Variants of a minibinder against an anti-sigma factor antagonist

The surface of the anti-sigma factor antagonist that this binder covered in the models was mostly helical, with a few loop residues along its border. Leucines, a glycine and a phenylalanine formed a nonpolar centre, with an isoleucine and a pair of serines close by. Charged side chains, a histidine and another phenylalanine lay around the edges.

Target sequence: MHTSVEQDNGRAVVKLSGRFDFNSHREFRAAYENLLGRGDLKEFVVDLGGVDYLDSSALGMLLLLRDKVALENKAVSLANCQGNVRQVLDIANFGKLFKIS

Starting binder, 93 residues: MRPSAARAIIRLAERYIKILEAIAKEKEGEEEKHYSIKVVITAFENIIERLKKHGRVLRALIRLLEAELEDPTLSDPRVQFIIQDIYDAVKAN

The predicted pose of the binder on its target:
Amino acid sequence: MHTSVEQDNGRAVVKLSGRFDFNSHREFRAAYENLLGRGDLKEFVVDLGGVDYLDSSALGMLLLLRDKVALENKAVSLANCQGNVRQVLDIANFGKLFKIS
Amino acid sequence: MRPSAARAIIRLAERYIKILEAIAKEKEGEEEKHYSIKVVITAFENIIERLKKHGRVLRALIRLLEAELEDPTLSDPRVQFIIQDIYDAVKAN
């Protein structure tokens, strides 16, 4: 899995590509950990447009990020969710937990 | 599936969610395991909702349960038994 981070006007966008699975936890955490606690950031977006596979461990990593960001009174949204990724998010009821676009 | 089977699975899933919540609380210090169990809970909530509304579950949900059975973060024997039991019940109907 590959990650990149973009920042724009108080928004952090964590872009993911490839397989988001159990083996991705270190790379995913490394992508966002330096963005926690920043007063200039108001919200987070996880861009899943490049993700072609997402499993239950990846869903757990998204929940963990959401809880960490919520401690700072900020929100996480999920973007560019397509195909199989969108189906997995729907099955896990993530639309009730995240704004999904 | 038959309405009586759907109702039985719903009741079973509701009971298992309570047990899974307790196990997740035990594992608050193990973030990966804690959050993976919370994913199982949300999948079971989806099973309940779909059975109540449509009388069946999607094949994608069955595949998610199969993936959970293979997930190392869900290796607690109690969690494995719970996932397997719901999977077997849904698969049989």

The binder presented its second and third helices and nearby loops to this surface. Structures and outcomes alike were computed rather than measured, each mutation's effect being inferred from how the predicted interface was rated. Every step was made on the best design so far, the incumbent, and compared with it.

Step 1, V39L+L64F+E68F, ranked far lower than the starting design. Binder V39, on helix 2, had rested against target S56 and L59, while on helix 3 L64 lay against S56 and E68 only grazed it. The variant could not be placed reliably on the target, so its contacts are unknown. Three larger side chains around one serine may have crowded the interface, but no single mutation can be blamed.

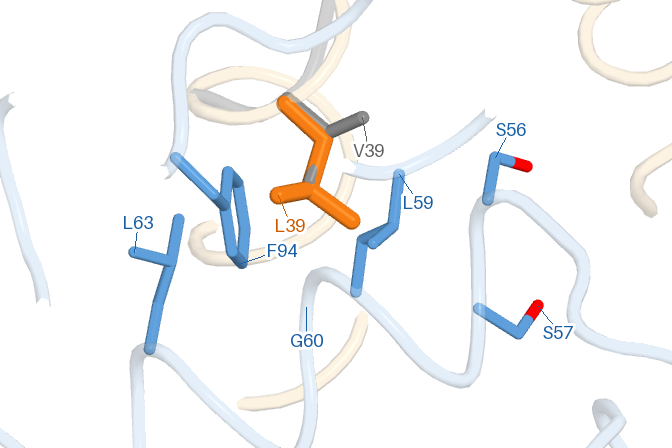
V39L, with the variant laid onto the earlier pose near target S56, L59 and G60; the old side chain is gray, the new one orange and the target's residues blue. Only one of the repeated predictions is pictured each time, with dashes for its possible hydrogen bonds; the discussion ignores those that don't recur across predictions.

In step 2, L61D+L64M+T73I left predicted affinity about the same. On binder helix 3, D61 kept little of the leucine's contact with target I91, and M64 leaned on target L59 instead of S56. In the following loop, I73 gave up target F22 and merely brushed S57. Either these contacts mattered little or gains offset losses, and the start remained the incumbent.

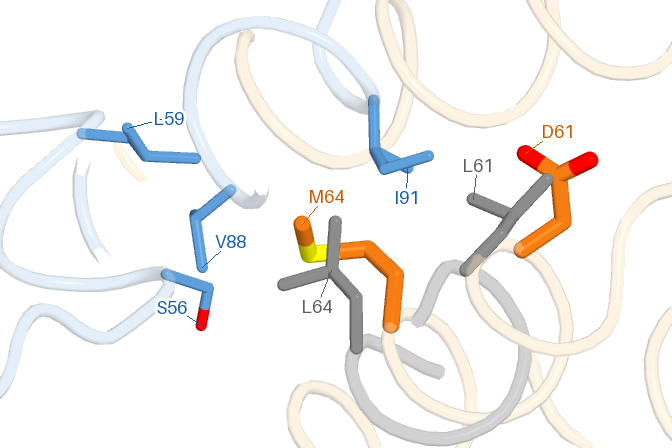
L64M and L61D beside target S56, L59, V88 and I91.

L64Q alone, in step 3, underperformed in silico. The binder's leucine had packed against target S56, and with glutamine there was no dependable model of the complex. Since methionine had been tolerated here, albeit alongside other mutations, the likely difficulty was a polar amide in a sheltered spot near target L59 and I91.

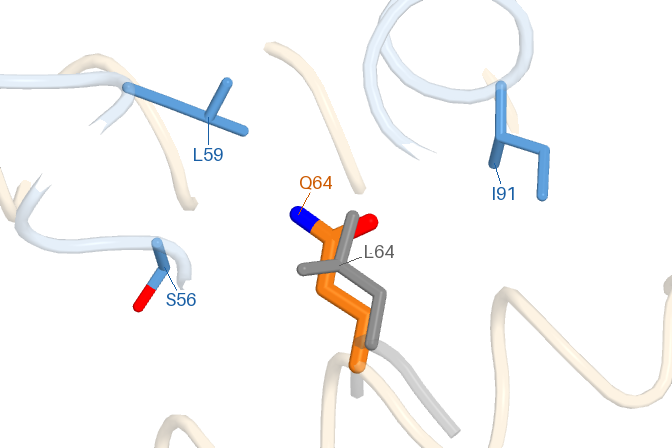
L64Q with target S56, L59 and I91.

Step 4 introduced D71N, which ranked level with the incumbent and was not kept. This binder loop residue hydrogen-bonded to target S56 and S57 as either aspartate or asparagine. Serine hydroxyls can pair with a carboxylate or an amide, so the negative charge itself seemed dispensable.

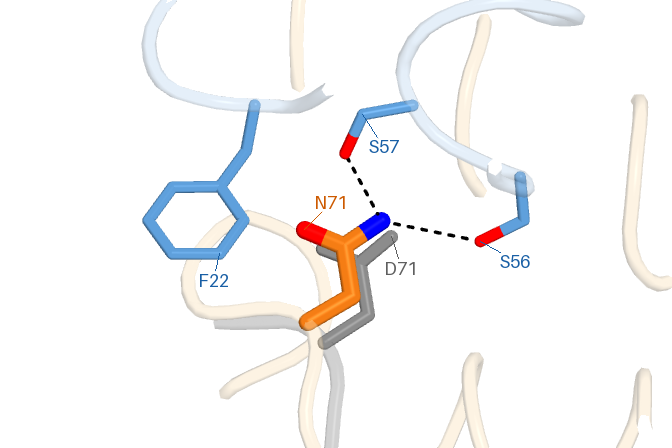
D71N next to target F22, S56 and S57.

With L61I in step 5, the prediction again showed no real change. Both isomers packed from binder helix 3 against target I91, and moving the branch point apparently made little difference to that nonpolar contact. Leucine stayed.

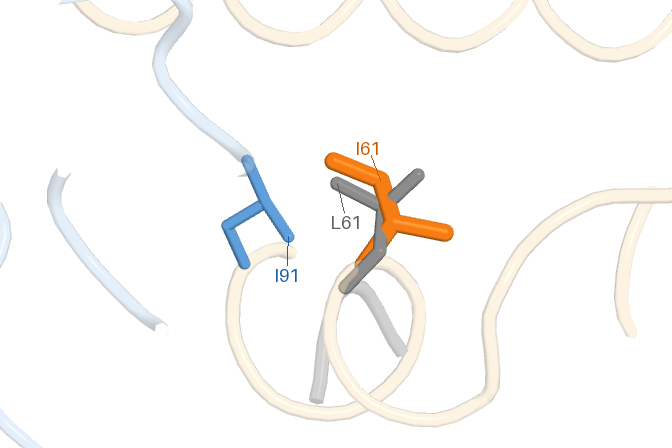
L61I opposite target I91.

Step 6, K38A, came out far behind in the prediction. The lysine on binder helix 2 had formed a salt bridge with target D67, which also accepted a hydrogen bond from binder Y35. Alanine has neither the reach nor the charge to replace it, and the variant found no well-defined position on the target. The ion pair probably helped to hold the starting helix in register.

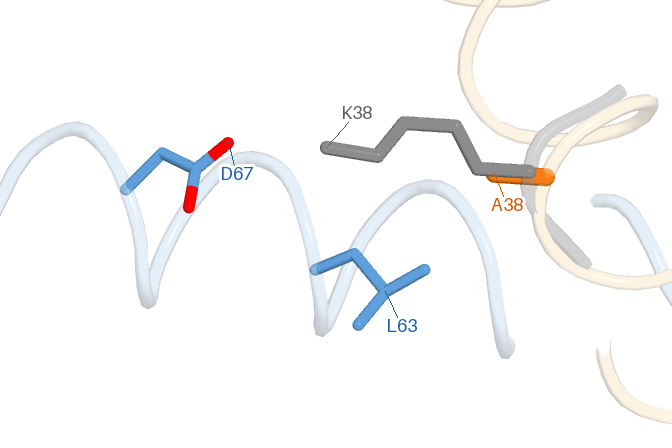
K38A with target L63 and D67.

Predicted affinity for E32D+N46D+D71P, in step 7, was much lower. Binder E32 had packed against target H25 and hydrogen-bonded to it, N46 had bonded to target N93 and the backbone of I91, and D71 had engaged the two serines. No trustworthy arrangement emerged for the variant. D32 has a shorter reach, D46 cannot donate a hydrogen bond to a backbone carbonyl, and P71 has no polar side chain, so any of the three could have contributed.

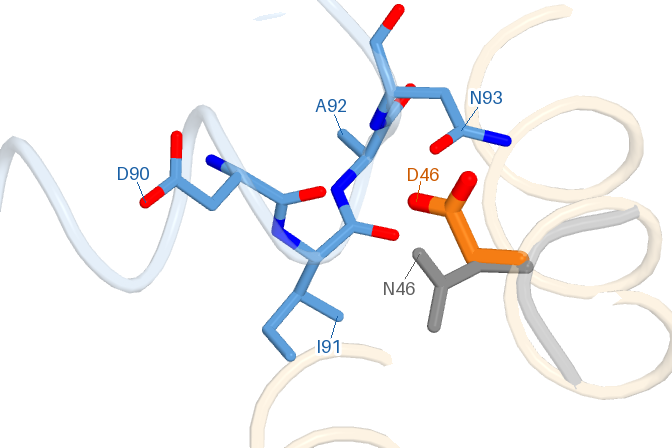
N46D, with the variant superimposed on the earlier pose, near target D90, I91, A92 and N93.

In step 8, T42L outperformed the starting design in silico by a wide margin and became the incumbent. The threonine on binder helix 2 had hydrogen-bonded to the backbone of target A92, whereas leucine packed against both A92 and F94. Covering this nonpolar patch was presumably worth more than the hydrogen bond. Elsewhere, binder E68 took over from D71 as a hydrogen-bonding partner of target S56.

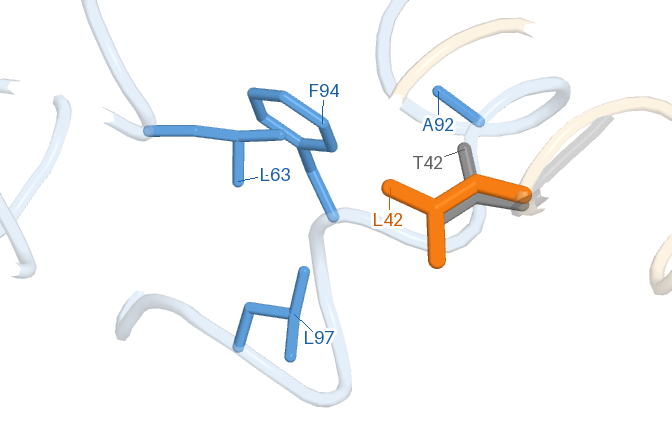
T42L among target L63, A92, F94 and L97.

Step 9 combined E32M+V39I+E49R, all on binder helix 2, and ranked higher, so all three were carried forward. M32 kept the contact with target H25 and added M61. I39 retained target S56 and L59 and extended to G60, L63 and F94. Position 49 stayed at the fringe, and binder A60 lost its contact with target I91. Fuller coverage of the nonpolar centre is a plausible explanation, though the credit cannot be divided among the mutations.

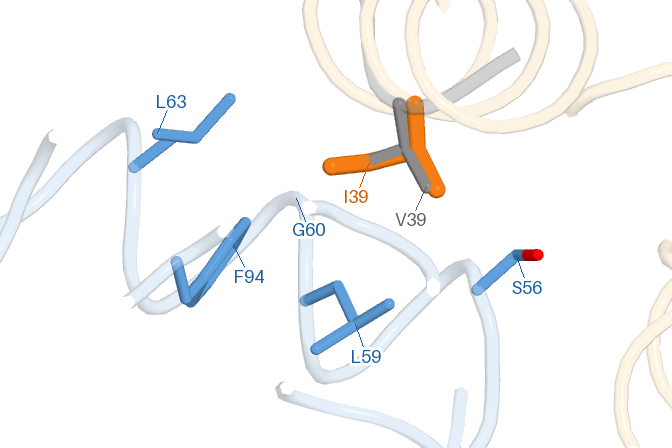
V39I facing target S56, L59, G60, L63 and F94.

A67M, in step 10, was neither superior nor inferior by the score and was set aside. The alanine on binder helix 3 had scarcely reached target Y53, while methionine lay against D55. Binder A60 and L64 gained target I91 and D71 regained its bond to S56, but I39 lost target S56 and L63, and L42 lost A92. The gains around helix 3 may have been paid for on helix 2.

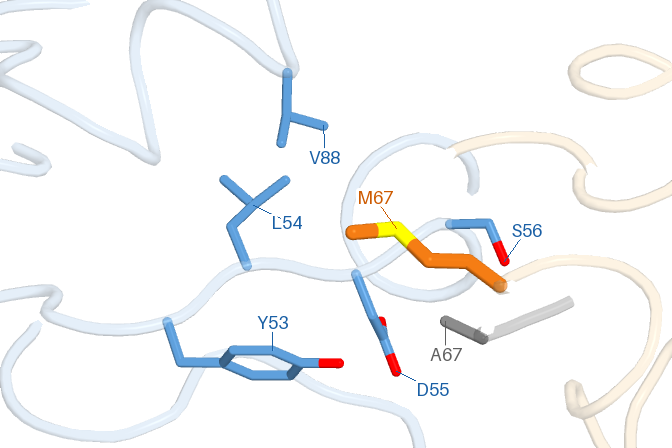
A67M near target Y53, D55 and S56.

Step 11 was I39R, and predicted affinity fell steeply. The binder's isoleucine had sat over target S56, L59, G60, L63 and F94, whereas the arginine variant had no reliable docking position. A long, charged side chain would probably be hard to bury on this largely nonpolar floor, where none of those residues offers a countercharge.

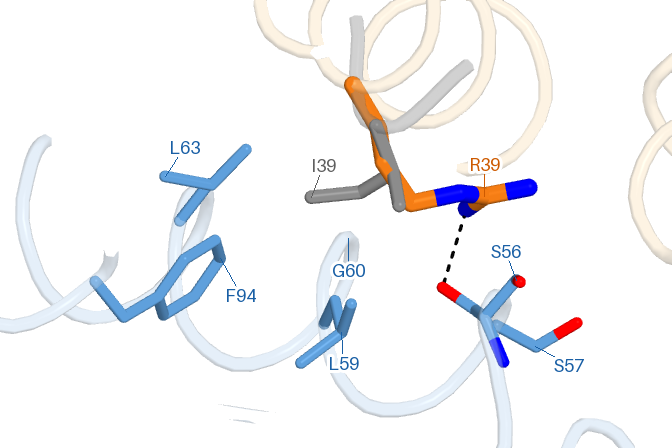
I39R over target S56, L59, G60, L63 and F94.

In step 12, L61K came out behind in the prediction. The lysine still packed against target I91 and added a hydrogen bond to its backbone, and binder A60 and L64 also gained contact with I91. However, binder L42 lost target A92, N46 lost its packing on I91, and E68 lost its bond to S56. Aspartate had been tolerated at position 61 in combination, so these shifts may explain more than a simple dislike of charge would.

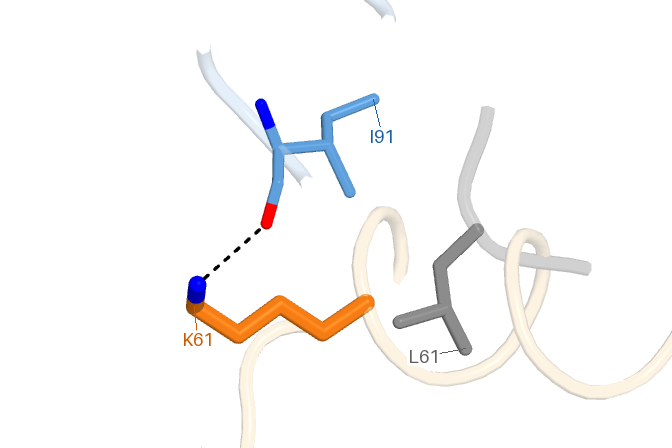
L61K alongside target I91.

R49L, in step 13, was inferior by the score. The arginine on binder helix 2 had only skimmed target I91 and N93, and leucine made no consistent contact at all. Such faint contacts do not explain the result, although a polar residue may simply suit this peripheral position better.

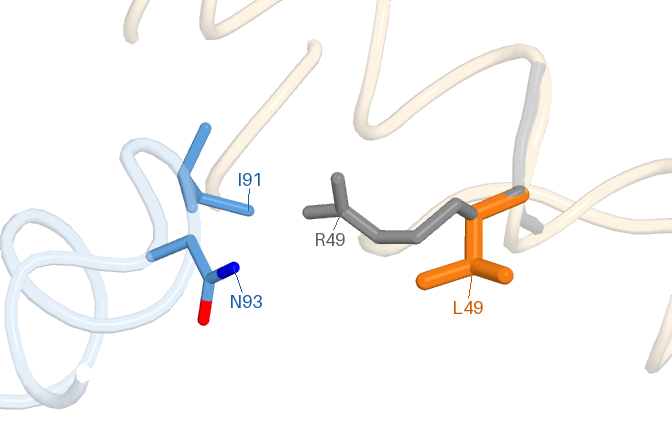
R49L with target I91 and N93.

Step 14 brought A67S, which ranked higher and joined the incumbent. Where alanine had grazed target Y53, serine lightly touched Y53, D55 and S56. The clearer changes lay elsewhere, as binder L58 and A60 came to rest on target I91, and L64 on target L59. A small hydroxyl may suit this polar edge, letting helix 3 settle without the losses on helix 2 seen with methionine.

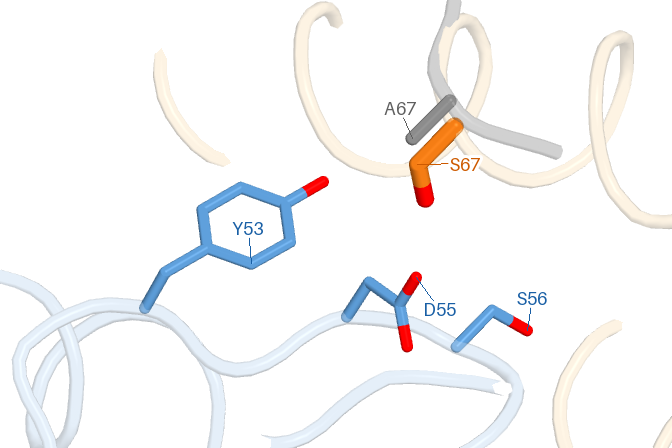
A67S beside target Y53, D55 and S56.

With T73Y in step 15, predicted affinity was higher, and the mutation was kept. The threonine in the binder's loop had packed only against target F22. Tyrosine packed against F22 and S57 and hydrogen-bonded to H25, so both its ring and its hydroxyl were probably useful. Binder S67 gained a hydrogen bond to the backbone of target S56, D71 bonded to S56 again, and M32 exchanged a contact with target F22 for one with G60.

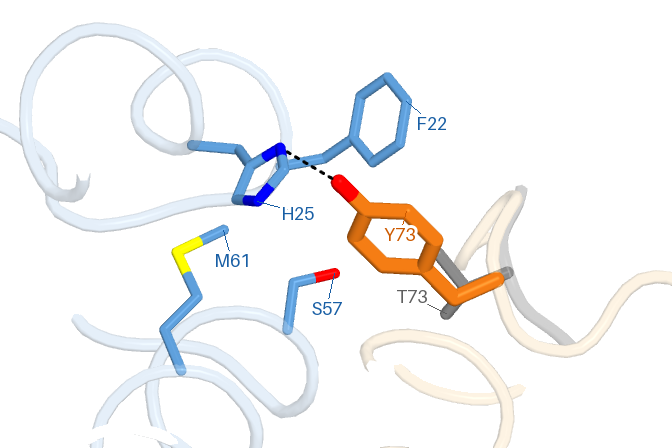
T73Y among target F22, H25, S57 and M61.

Step 16, L42V+L64H+Y73S, underperformed heavily in silico. Binder L42 had by now only light contacts around target A92 and F94, and V42 packed against A92. H64 kept target S56 and I91 but lost L59, while S73 retained only a glancing contact with F22. Binder M32, I39 and N46 also lost packing. Removing the ring and putting a polar group at position 64 are both plausible causes, in line with earlier single mutations, but their shares are unknown.

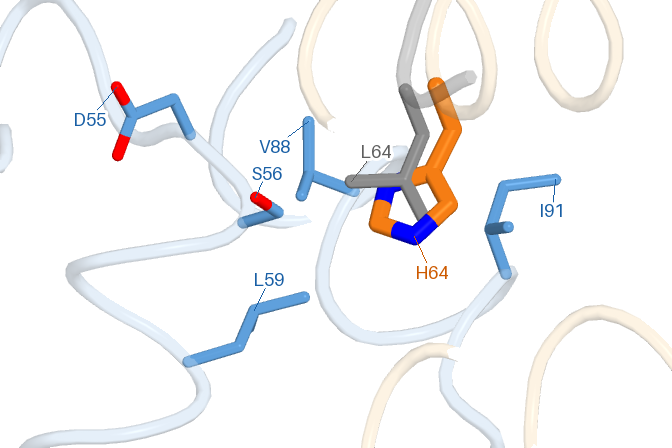
L64H near target S56, L59 and I91.

Step 17 repeated D71N on the current incumbent, and the two ranked about equally. Asparagine preserved the hydrogen bonds to target S56 and S57 and the packing on S57, although the bond to the S57 backbone disappeared, as did binder Y73's contact with that serine. The charge again seemed unnecessary, and aspartate stayed.

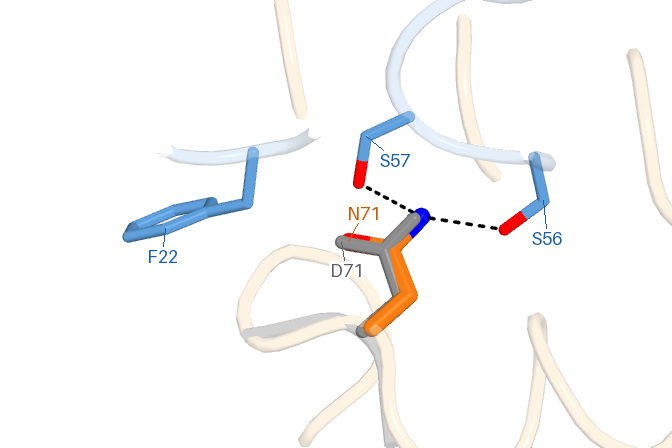
D71N in the binder's loop, with target F22, S56 and S57.

In step 18, D71R ranked far lower. Arginine still hydrogen-bonded to both target serines, but lost the backbone bond and the packing at S57. Binder S67 lost its bond to the S56 backbone, L64 lost target L59 and M32 lost G60. New contacts from binder M32 and L74 to target F22, and from E68 to S56, evidently did not compensate. Since neutral asparagine was tolerated, arginine's bulk or positive charge probably disturbed the fit.

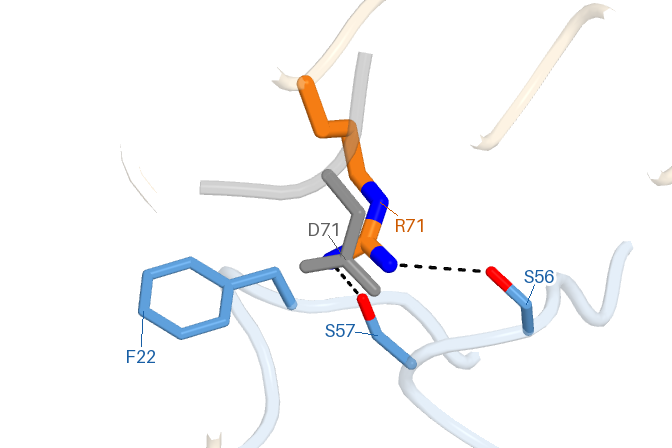
D71R next to target F22, S56 and S57.

The best design overall was the incumbent from step 15, carrying E32M+V39I+T42L+E49R+A67S+T73Y. It came out far ahead of the start in the prediction, and its interface was modelled with confidence.

Final binder sequence: MRPSAARAIIRLAERYIKILEAIAKEKEGEEMKHYSIKIVILAFENIIRRLKKHGRVLRALIRLLESELEDPYLSDPRVQFIIQDIYDAVKAN

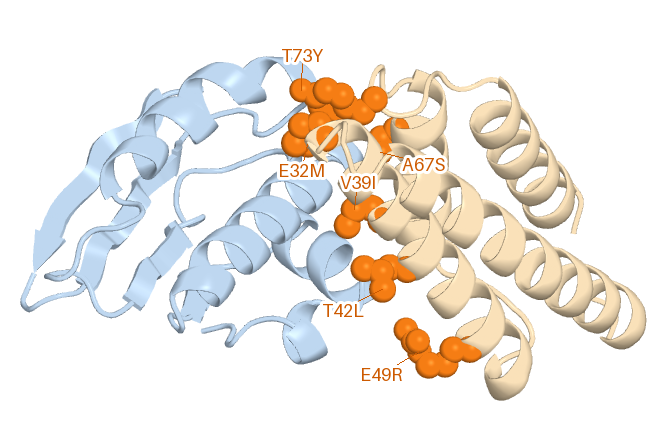
The whole final complex, with the target pale blue, the binder pale orange and the side chains that differ from the start as orange spheres.

For this target, the predictions favor a binder that covers the centre with well-fitted nonpolar side chains. On binder helix 2, that means isoleucine at 39 over target L59, G60, L63 and F94, and methionine at 32 against H25 and M61, though these two were only introduced as part of one combination. Leucine at 42, near target A92 and F94, gave a large predicted gain by itself, even though its final contacts were light. On helix 3, leucine suits position 64, which joined binder L58, A60 and L61 around target I91.

Around that centre, the predictions favor matched polar groups: serine at binder position 67 and aspartate or asparagine at 71 for target S56 and S57, and tyrosine at 73 for F22 and H25. The best design also kept binder E31 paired with target R29 and K68, Y35 lying on the central helix and bonded to D67, and N46 bonded to the I91 backbone. Binder K38 is worth retaining, given the cost of removing it from the start, although its salt bridge was not among the final contacts. The predictions argue against arginine at 39 or 71, glutamine at 64, lysine at 61 and leucine at 49, and against enlarging several side chains around target S56 at once.